The starting design was a nanobody directed against a DUF2188 domain-containing protein from Gammaproteobacteria.

Target sequence: MGFDQKGFLVFRVKQGNAGKWNVMEAGIEKPLASFDTQKDAIEYAHDLGSTKNGSKLEIFNERGVQIAEVDTTSSPRRE

Starting nanobody: QVQLQESGGGLVQSGGSLRLSCAASRNLLNIHVMGWYRQAPGNQRELVASIFHSGNTRYVDSVKGRFTISRDIAENTVYLQMNSLNPEDTAVYYCKGLFSEGDGIVQYWGKGTQVTVSS

The two are predicted to dock like this:
């Protein structure tokens, strides 16, 4: 499940067992990168997703709850 | 809530320069990333440049060496200096910001500003 309905890549920022913040690609077991803080992981993941044609970033808190979904290359809603 | 307001767009001849501004209604110390995107008629919106919390910047290849993203934290404003403009840079330019809000993270977009480059 590395892609959504339109073939967008899905990246995730999740806390790992050692308290590190992992950048993950959906459907891939090995983290792409690990960071001491969620903020650094978000920066890395957003930068990475912005290089892709069609990507989303899902962000989780330390309790494993998804707290954000960010379209990194998609058009925003018209508002 | 955060509001983003772009300004500085307009008509310019090929080879010219423009500086776009994106004013935020909240301080920039709580950002994760601010960026400029553009959309030409018939195309999808594409990234142009980003500035991150760290101060690191990123540019797409088509604008490297011509465009510079920067910020003024005291004025809560992000800028895009666009030099050596050509007709292919014609687009509506949008400011986007990713901010911490309470226990969450929220993405905001500006309304856009038109940049037109004549040959």
């Amino acid at each position: 499940m590395g892609f959504d309905q339109k073939g967008f890549l899905v990246f995730r920022v999740k806390q790992g067992n050692a308290g590190k913040w992992n950048v993950m690609e959906a459907g891939i077991e090995k983290p792409l990168a690990s960071f001491d803080t969620q903020k650094d992981a978000i920066e890395y993941a957003h930068d990475l997703g912005s290089t892709k044609n069609g990507s989303k970033l899902e962000i989780f808190n330390e309790r494993g709850v998804q707290i954000a979904e960010v379209d990194t290359t998609s058009s925003p809603r018209r508002e | 809530q955060v509001q983003l307001q772009e300004s500085g767009g307009g008509l310019v001849q090929s080879g010219g320069s423009l500086r776009l501004s994106c004013a935020a209604s909240r301080n920039l110390l709580n950002i994760h990333v601010m960026g400029w995107y553009r959309q030409a008629p018939g195309n999808q919106r594409e990234l142009v440049a980003s500035i991150f919390h760290s101060g690191n910047t990123r540019y797409v290849d088509s604008v490297k060496g011509r465009f510079t993203i920067s910020r003024d934290i005291a004025e809560n404003t992000v800028y895009l200096q666009m030099n050596s403009l050509n007709p292919e840079d014609t687009a509506v330019y949008y400011c986007k910001g990713l901010f911490s809000e309470g226990d969450g993270i929220v993405q905001y977009w500006g309304k856009g500003t038109q940049v037109t480059v004549s040959s």

Residues are numbered sequentially along each chain, not by an antibody scheme. The nanobody's CDR1 and CDR2 lay against a helical face of the target running from K39 to D47. CDR3 rested on the target's strand residues I59, I67, A68 and V70, and the framework reached target P76 in a loop.

All structures here, and all gains, losses and neutral effects, were computed rather than measured. Each design made substitutions in the best nanobody so far, called the reference, and was compared with it.

## Design 1

L29Y changed a CDR1 leucine that grazed target K39, and F52A a CDR2 ring packed against target E43, H46 and D47. The pair was predicted to be detrimental to binding. A52 reached only E43, and binder N56 lost its hydrogen bond to that residue. Despite some new contacts from CDR3, uncovering the helix probably cost too much.

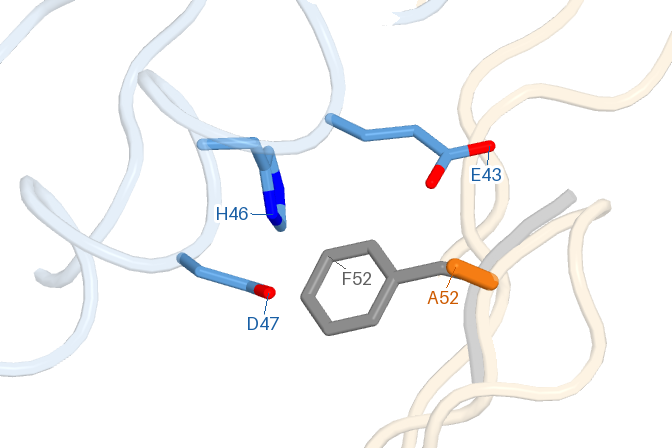
F52A beside target E43, H46 and D47, with the old side chain gray, the new one orange and the target blue. Only one of the repeated predictions is pictured each time, with dashes for its possible hydrogen bonds; the text goes by what most predictions agree on, which may be fewer bonds.

## Design 2

N30Q lengthened a CDR1 residue at the edge of target K39, while S54H replaced a CDR2 serine hydrogen-bonded to target E43. Predicted affinity declined. The complex could not be modelled reliably, so the cause remained uncertain.

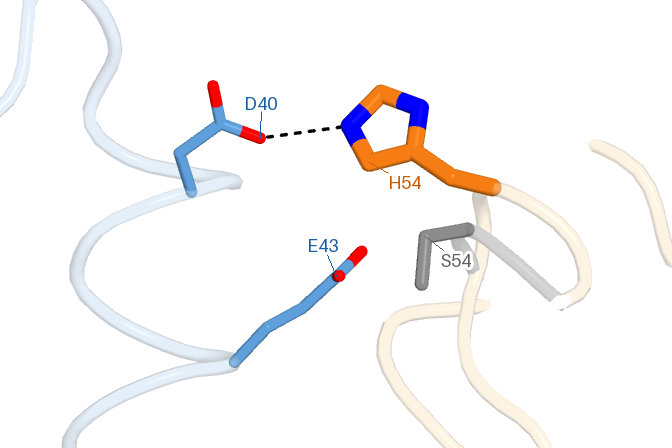
S54H with target D40 and E43.

## Design 3

F52Y added a hydroxyl to the ring on the target helix, and G104Y replaced a CDR3 glycine that scarcely met target I67. According to the prediction, this variant bound better, and it became the reference. Y52 kept its packing and added hydrogen bonds to target H46 and the D47 backbone, while Y104 packed against I67. Either gain could have been responsible.

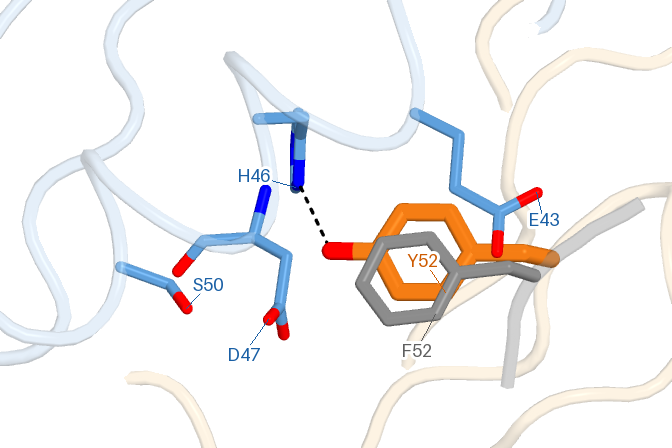
F52Y with target E43, H46, D47 and S50.

## Design 4

N56R replaced a CDR2 asparagine hydrogen-bonded to target E43, and Q107D a CDR3 glutamine that brushed target V70 and D71. The computed verdict was improved binding, and both were carried forward. R56 formed a salt bridge with target D47, while D107 remained peripheral. A positive charge plausibly suited the acidic helix, although its contribution was not isolated.

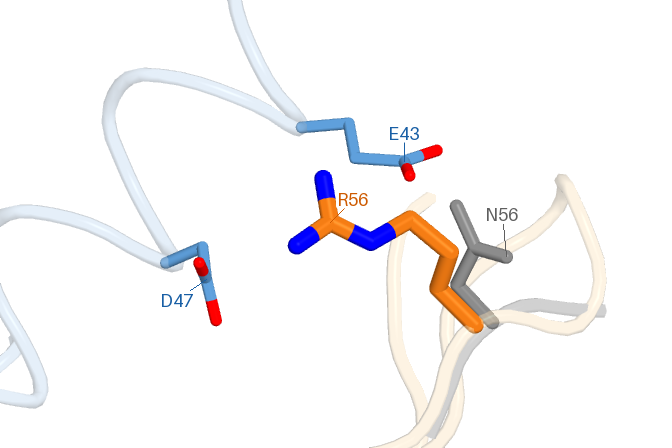
N56R with target E43 and D47.

## Design 5

R58Y replaced a CDR2 arginine that formed a salt bridge with target D47 and a hydrogen bond with S50. I105N replaced a CDR3 isoleucine packed against target I59, I67 and A68. Together they were predicted to be strongly detrimental to binding. No dependable pose emerged, but losing either the charge pair or the nonpolar packing could have been costly.

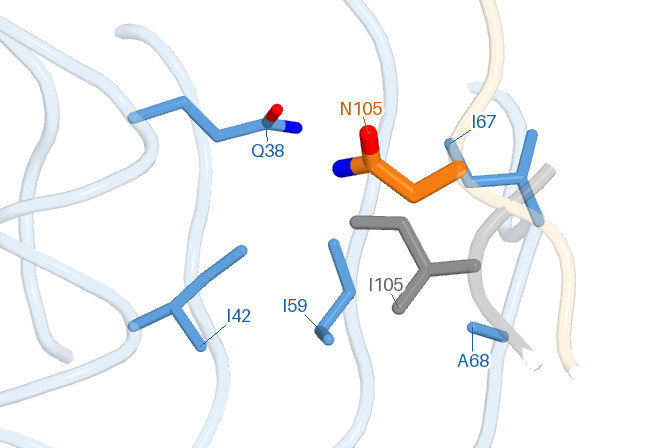
I105N with target Q38, I42, I59, I67 and A68.

## Design 6

V33I enlarged a CDR1 valine resting on target H46. H53R replaced a CDR2 histidine that packed on target K39 and E43 and hydrogen-bonded to D40 and E43. Predicted affinity fell sharply, and the binder's placement was uncertain. Crowding at H46, or an arginine too near K39, might have been responsible.

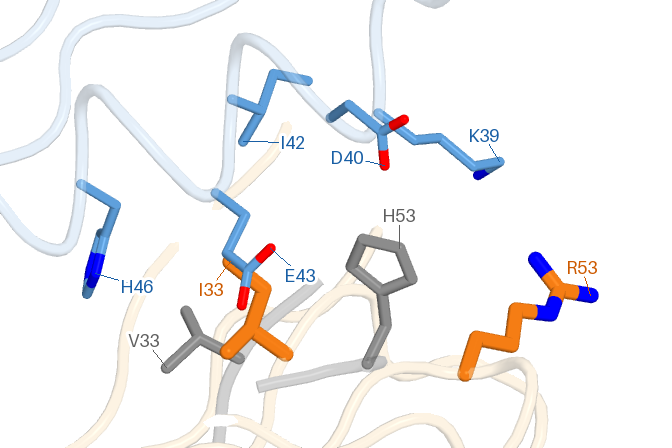
H53R and V33I with target K39, D40, I42, E43 and H46.

## Design 7

R58Y again removed the arginine paired with target D47, now alongside L98F, at a CDR3 leucine packed on target V70. The variant was predicted to bind far worse than the reference. F98 reached target I42 and I59 as well as V70, but Y58 only skimmed D47 and T51. The wider packing apparently could not offset the lost salt bridge, or the larger ring was itself a poor fit.

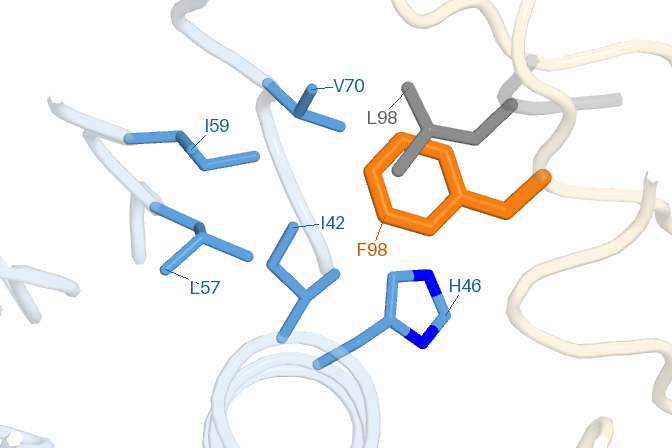
L98F with target I42, H46, L57, I59 and V70.

## Design 8

L98Q made the leucine on target V70 polar, and Y104F removed the hydroxyl from the ring on target I67. The computed verdict was greatly reduced binding, with no trustworthy pose. An amide against a nonpolar surface seemed the likelier cause.

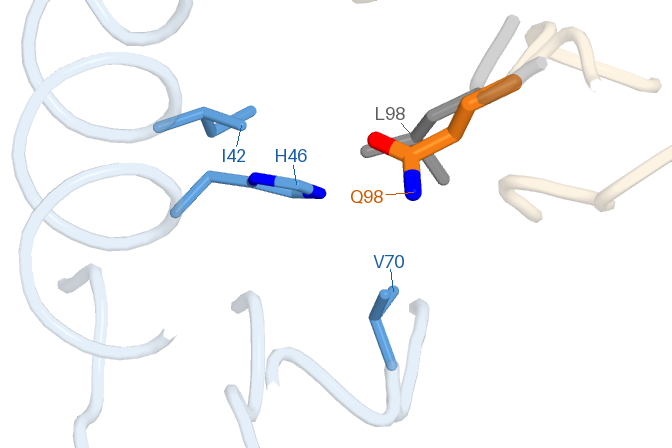
L98Q with target I42, H46 and V70.

## Design 9

I31S changed a CDR1 residue that barely reached target K39, and E101D shortened a CDR3 residue with no persistent target contact. The pair was predicted to benefit binding and entered the reference. Neither residue gained a contact, so the interface offered no explanation.

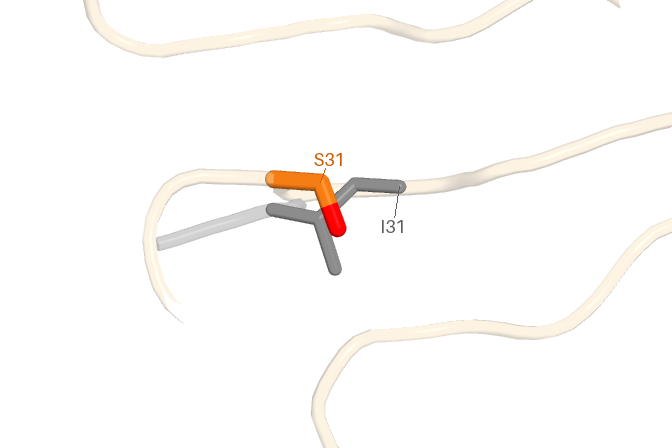
I31S, with no target residue close enough to be drawn.

## Design 10

H32F replaced a CDR1 histidine packed on target K39 and I42, and S54R the serine bonded to target E43. Predicted affinity declined. F32 kept the same partners, while R54 exchanged the E43 bond for a salt bridge with target D40. As with S54H, a small hydroxyl may have fitted better, though H32F could also have contributed.

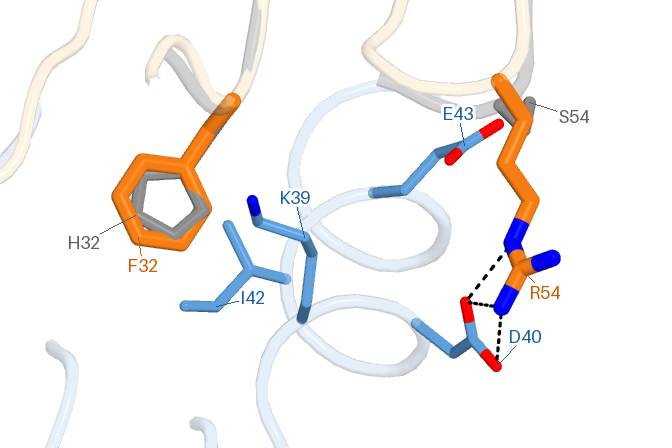
H32F and S54R with target K39, D40, I42 and E43.

## Design 11

V33L enlarged the valine on target H46, and L98D put an acid in place of the leucine on target V70. According to the prediction, the variant bound far worse than the reference. Its pose was unresolved, but burying a charge against V70 would probably be expensive.

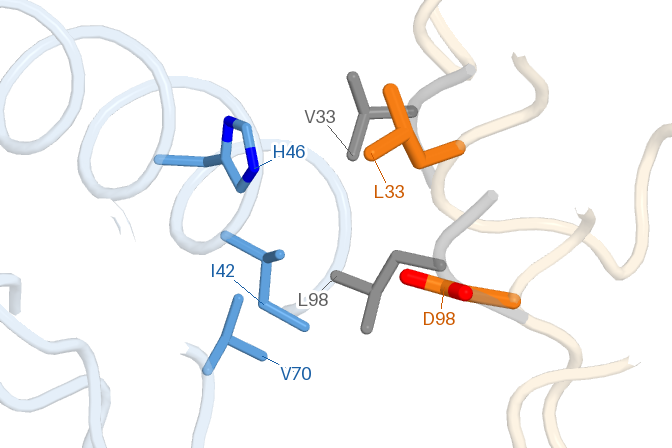
L98D and V33L with target I42, H46 and V70.

## Design 12

N30T altered the marginal contact with target K39, and R56K replaced an arginine that by now formed salt bridges with both target E43 and D47. The computed verdict was essentially unchanged binding, and the reference stayed. T30 remained marginal and K56 merely brushed E43. Those salt bridges therefore seemed dispensable, at least while the positive charge remained.

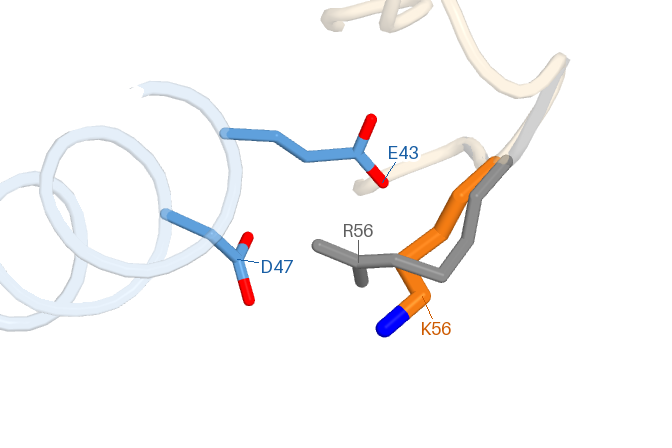
R56K with target E43 and D47.

## Design 13

L29K replaced a leucine whose backbone now hydrogen-bonded to target K39, and D103E lengthened a CDR3 residue on the fringe of target I67. The pair was predicted to be about neutral for binding and was not kept. Both contacts persisted, presumably because neither relied much on the side chain.

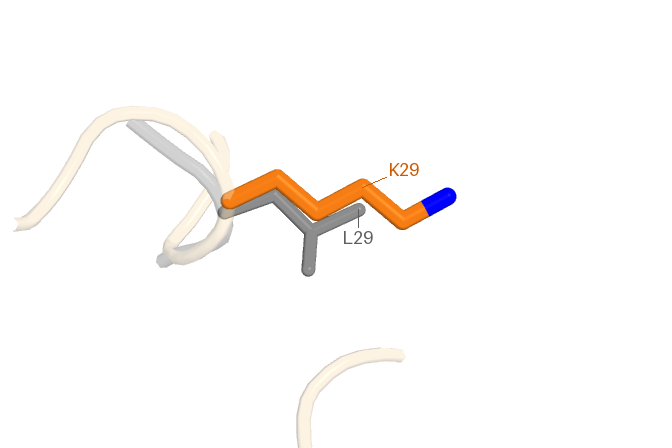
L29K, with no target residue near enough to be shown.

## Design 14

S54D replaced the serine bonded to target E43, and L98P the leucine on target V70. Predicted affinity dropped steeply, and no reliable structure resulted. Aspartate may have been repelled by the acidic helix, while proline may have distorted CDR3.

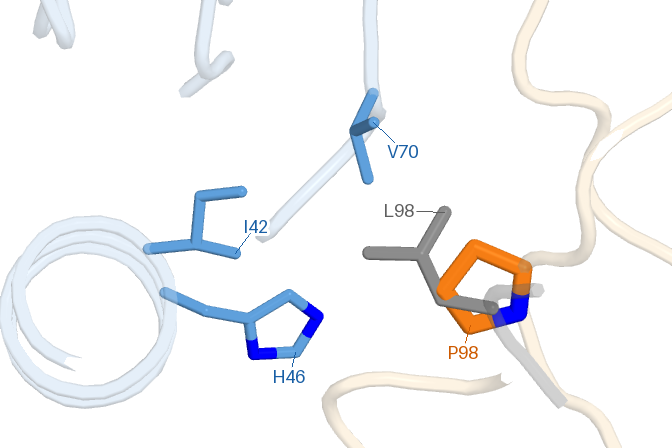
L98P, laid onto the reference's pose, with target I42, H46 and V70.

## Design 15

N30W replaced the asparagine near target K39, and H53W the histidine contacting target K39, D40 and E43. The variant was predicted to bind about as well as the reference, which was retained. W30 found no lasting partner. W53 lost the D40 bond but packed on K39 and hydrogen-bonded to its backbone and to E43. Another ring with an NH donor could apparently stand in for histidine.

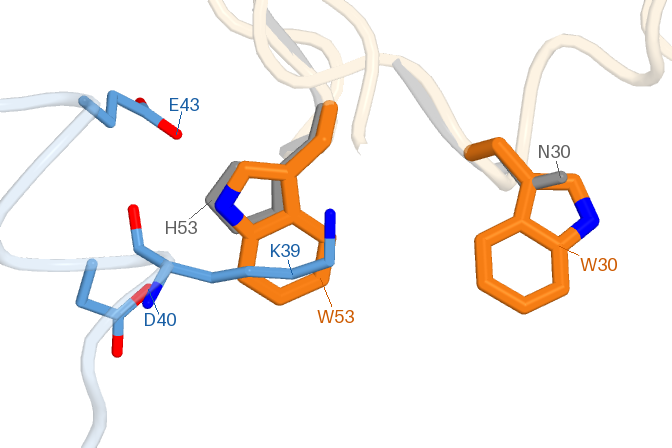
H53W and N30W with target K39, D40 and E43.

## Design 16

H32Q replaced the histidine on target K39 and I42, and Y52M the tyrosine spanning target E43, H46 and D47. The computed verdict was greatly reduced binding. Q32 kept its partners, but M52 lost H46 and the tyrosine's hydrogen bonds, and binder R58 stopped packing on D47. Together with F52A, this suggested a need for a ring at position 52.

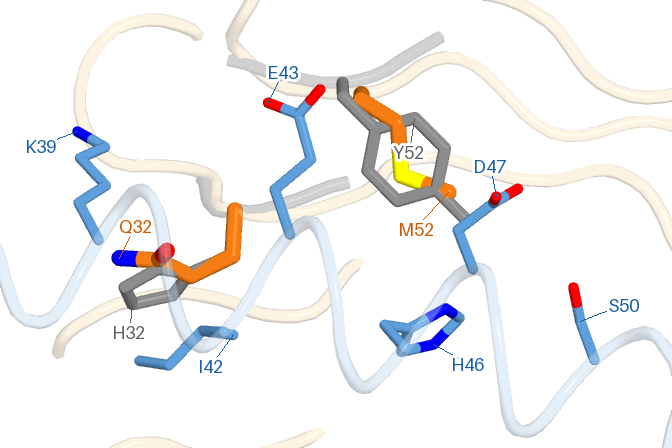
Y52M and H32Q with target K39, I42, E43, H46, D47 and S50.

## Design 17

K96S shortened a CDR3 lysine that grazed target H46 and D71, and Y104G returned the residue on target I67 to glycine. The pair was predicted to be strongly detrimental to binding. S96 lost steady contact and G104 hardly reached I67. Backbone hydrogen bonds also disappeared, from binder I105 to target I67 and from binder L47 to target S74, suggesting a loosening beyond the substituted sites.

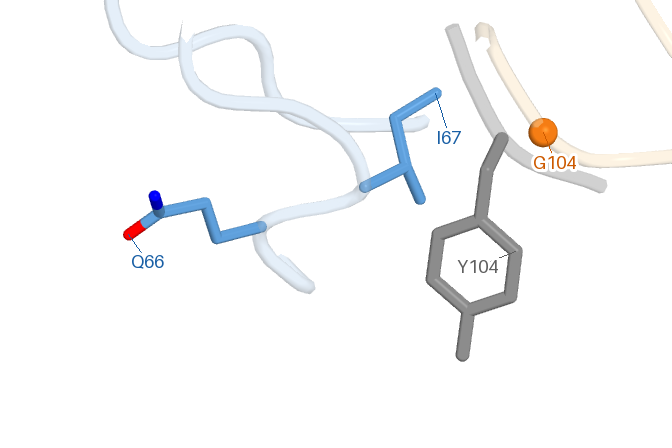
Y104G with target Q66 and I67.

## Design 18

L98D and Y104D placed acids where the binder had packed on target V70 and I67. Predicted affinity fell greatly. The pose was too uncertain to interpret, but carboxylates would be expected to suit these nonpolar partners poorly.

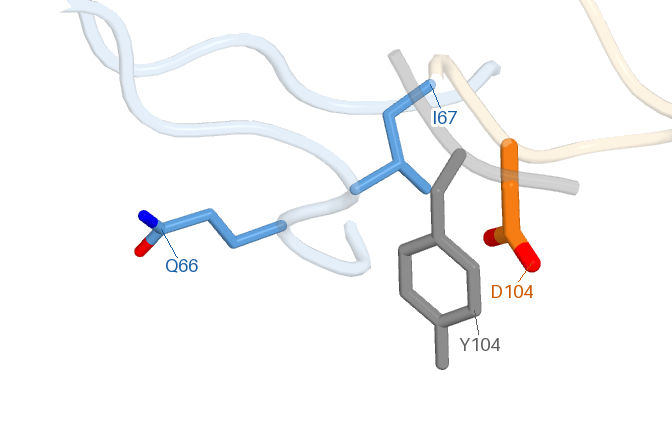
Y104D with target Q66 and I67.

## What the predictions favored

The best design overall was design 9, which carried I31S, F52Y, N56R, E101D, G104Y and Q107D. It was predicted to bind far better than the starting nanobody, with a confidently modelled interface.

Final nanobody: QVQLQESGGGLVQSGGSLRLSCAASRNLLNSHVMGWYRQAPGNQRELVASIYHSGRTRYVDSVKGRFTISRDIAENTVYLQMNSLNPEDTAVYYCKGLFSDGDYIVDYWGKGTQVTVSS

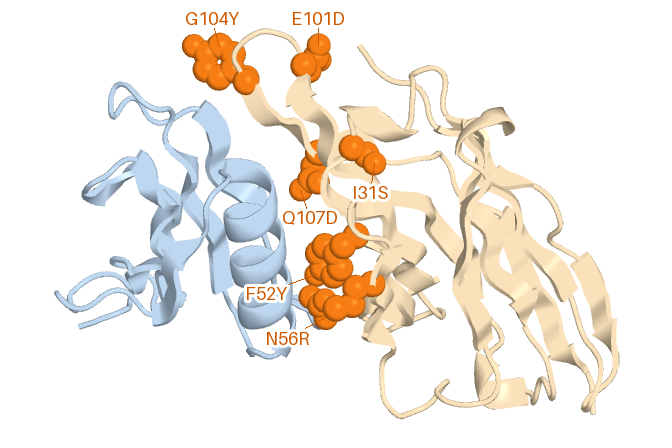
The final complex, with the target pale blue, the binder pale orange and side chains that differ from the start as orange spheres.

Because substitutions came in pairs, preferences at single positions remained inferences. Against the target helix, the predictions favored an aromatic ring at binder position 52, with tyrosine adding hydrogen bonds, and an arginine at 58 to pair with target D47. They also favored a small serine at 54 for target E43, a hydrogen-bonding ring at 53 and arginine or lysine at 56. Binder H32 and V33 were best left in place, whereas positions 29 and 30 appeared tolerant.

Against the target strands, the predictions favored nonpolar packing from CDR3: L98 on target V70, Y104 on I67, and I105 on I59, I67 and A68. Every design that replaced L98 fared far worse. The changes to avoid were polar or charged residues on this patch, larger side chains at binder positions 33 and 54, and loss of the ring at 52 or the arginine at 58.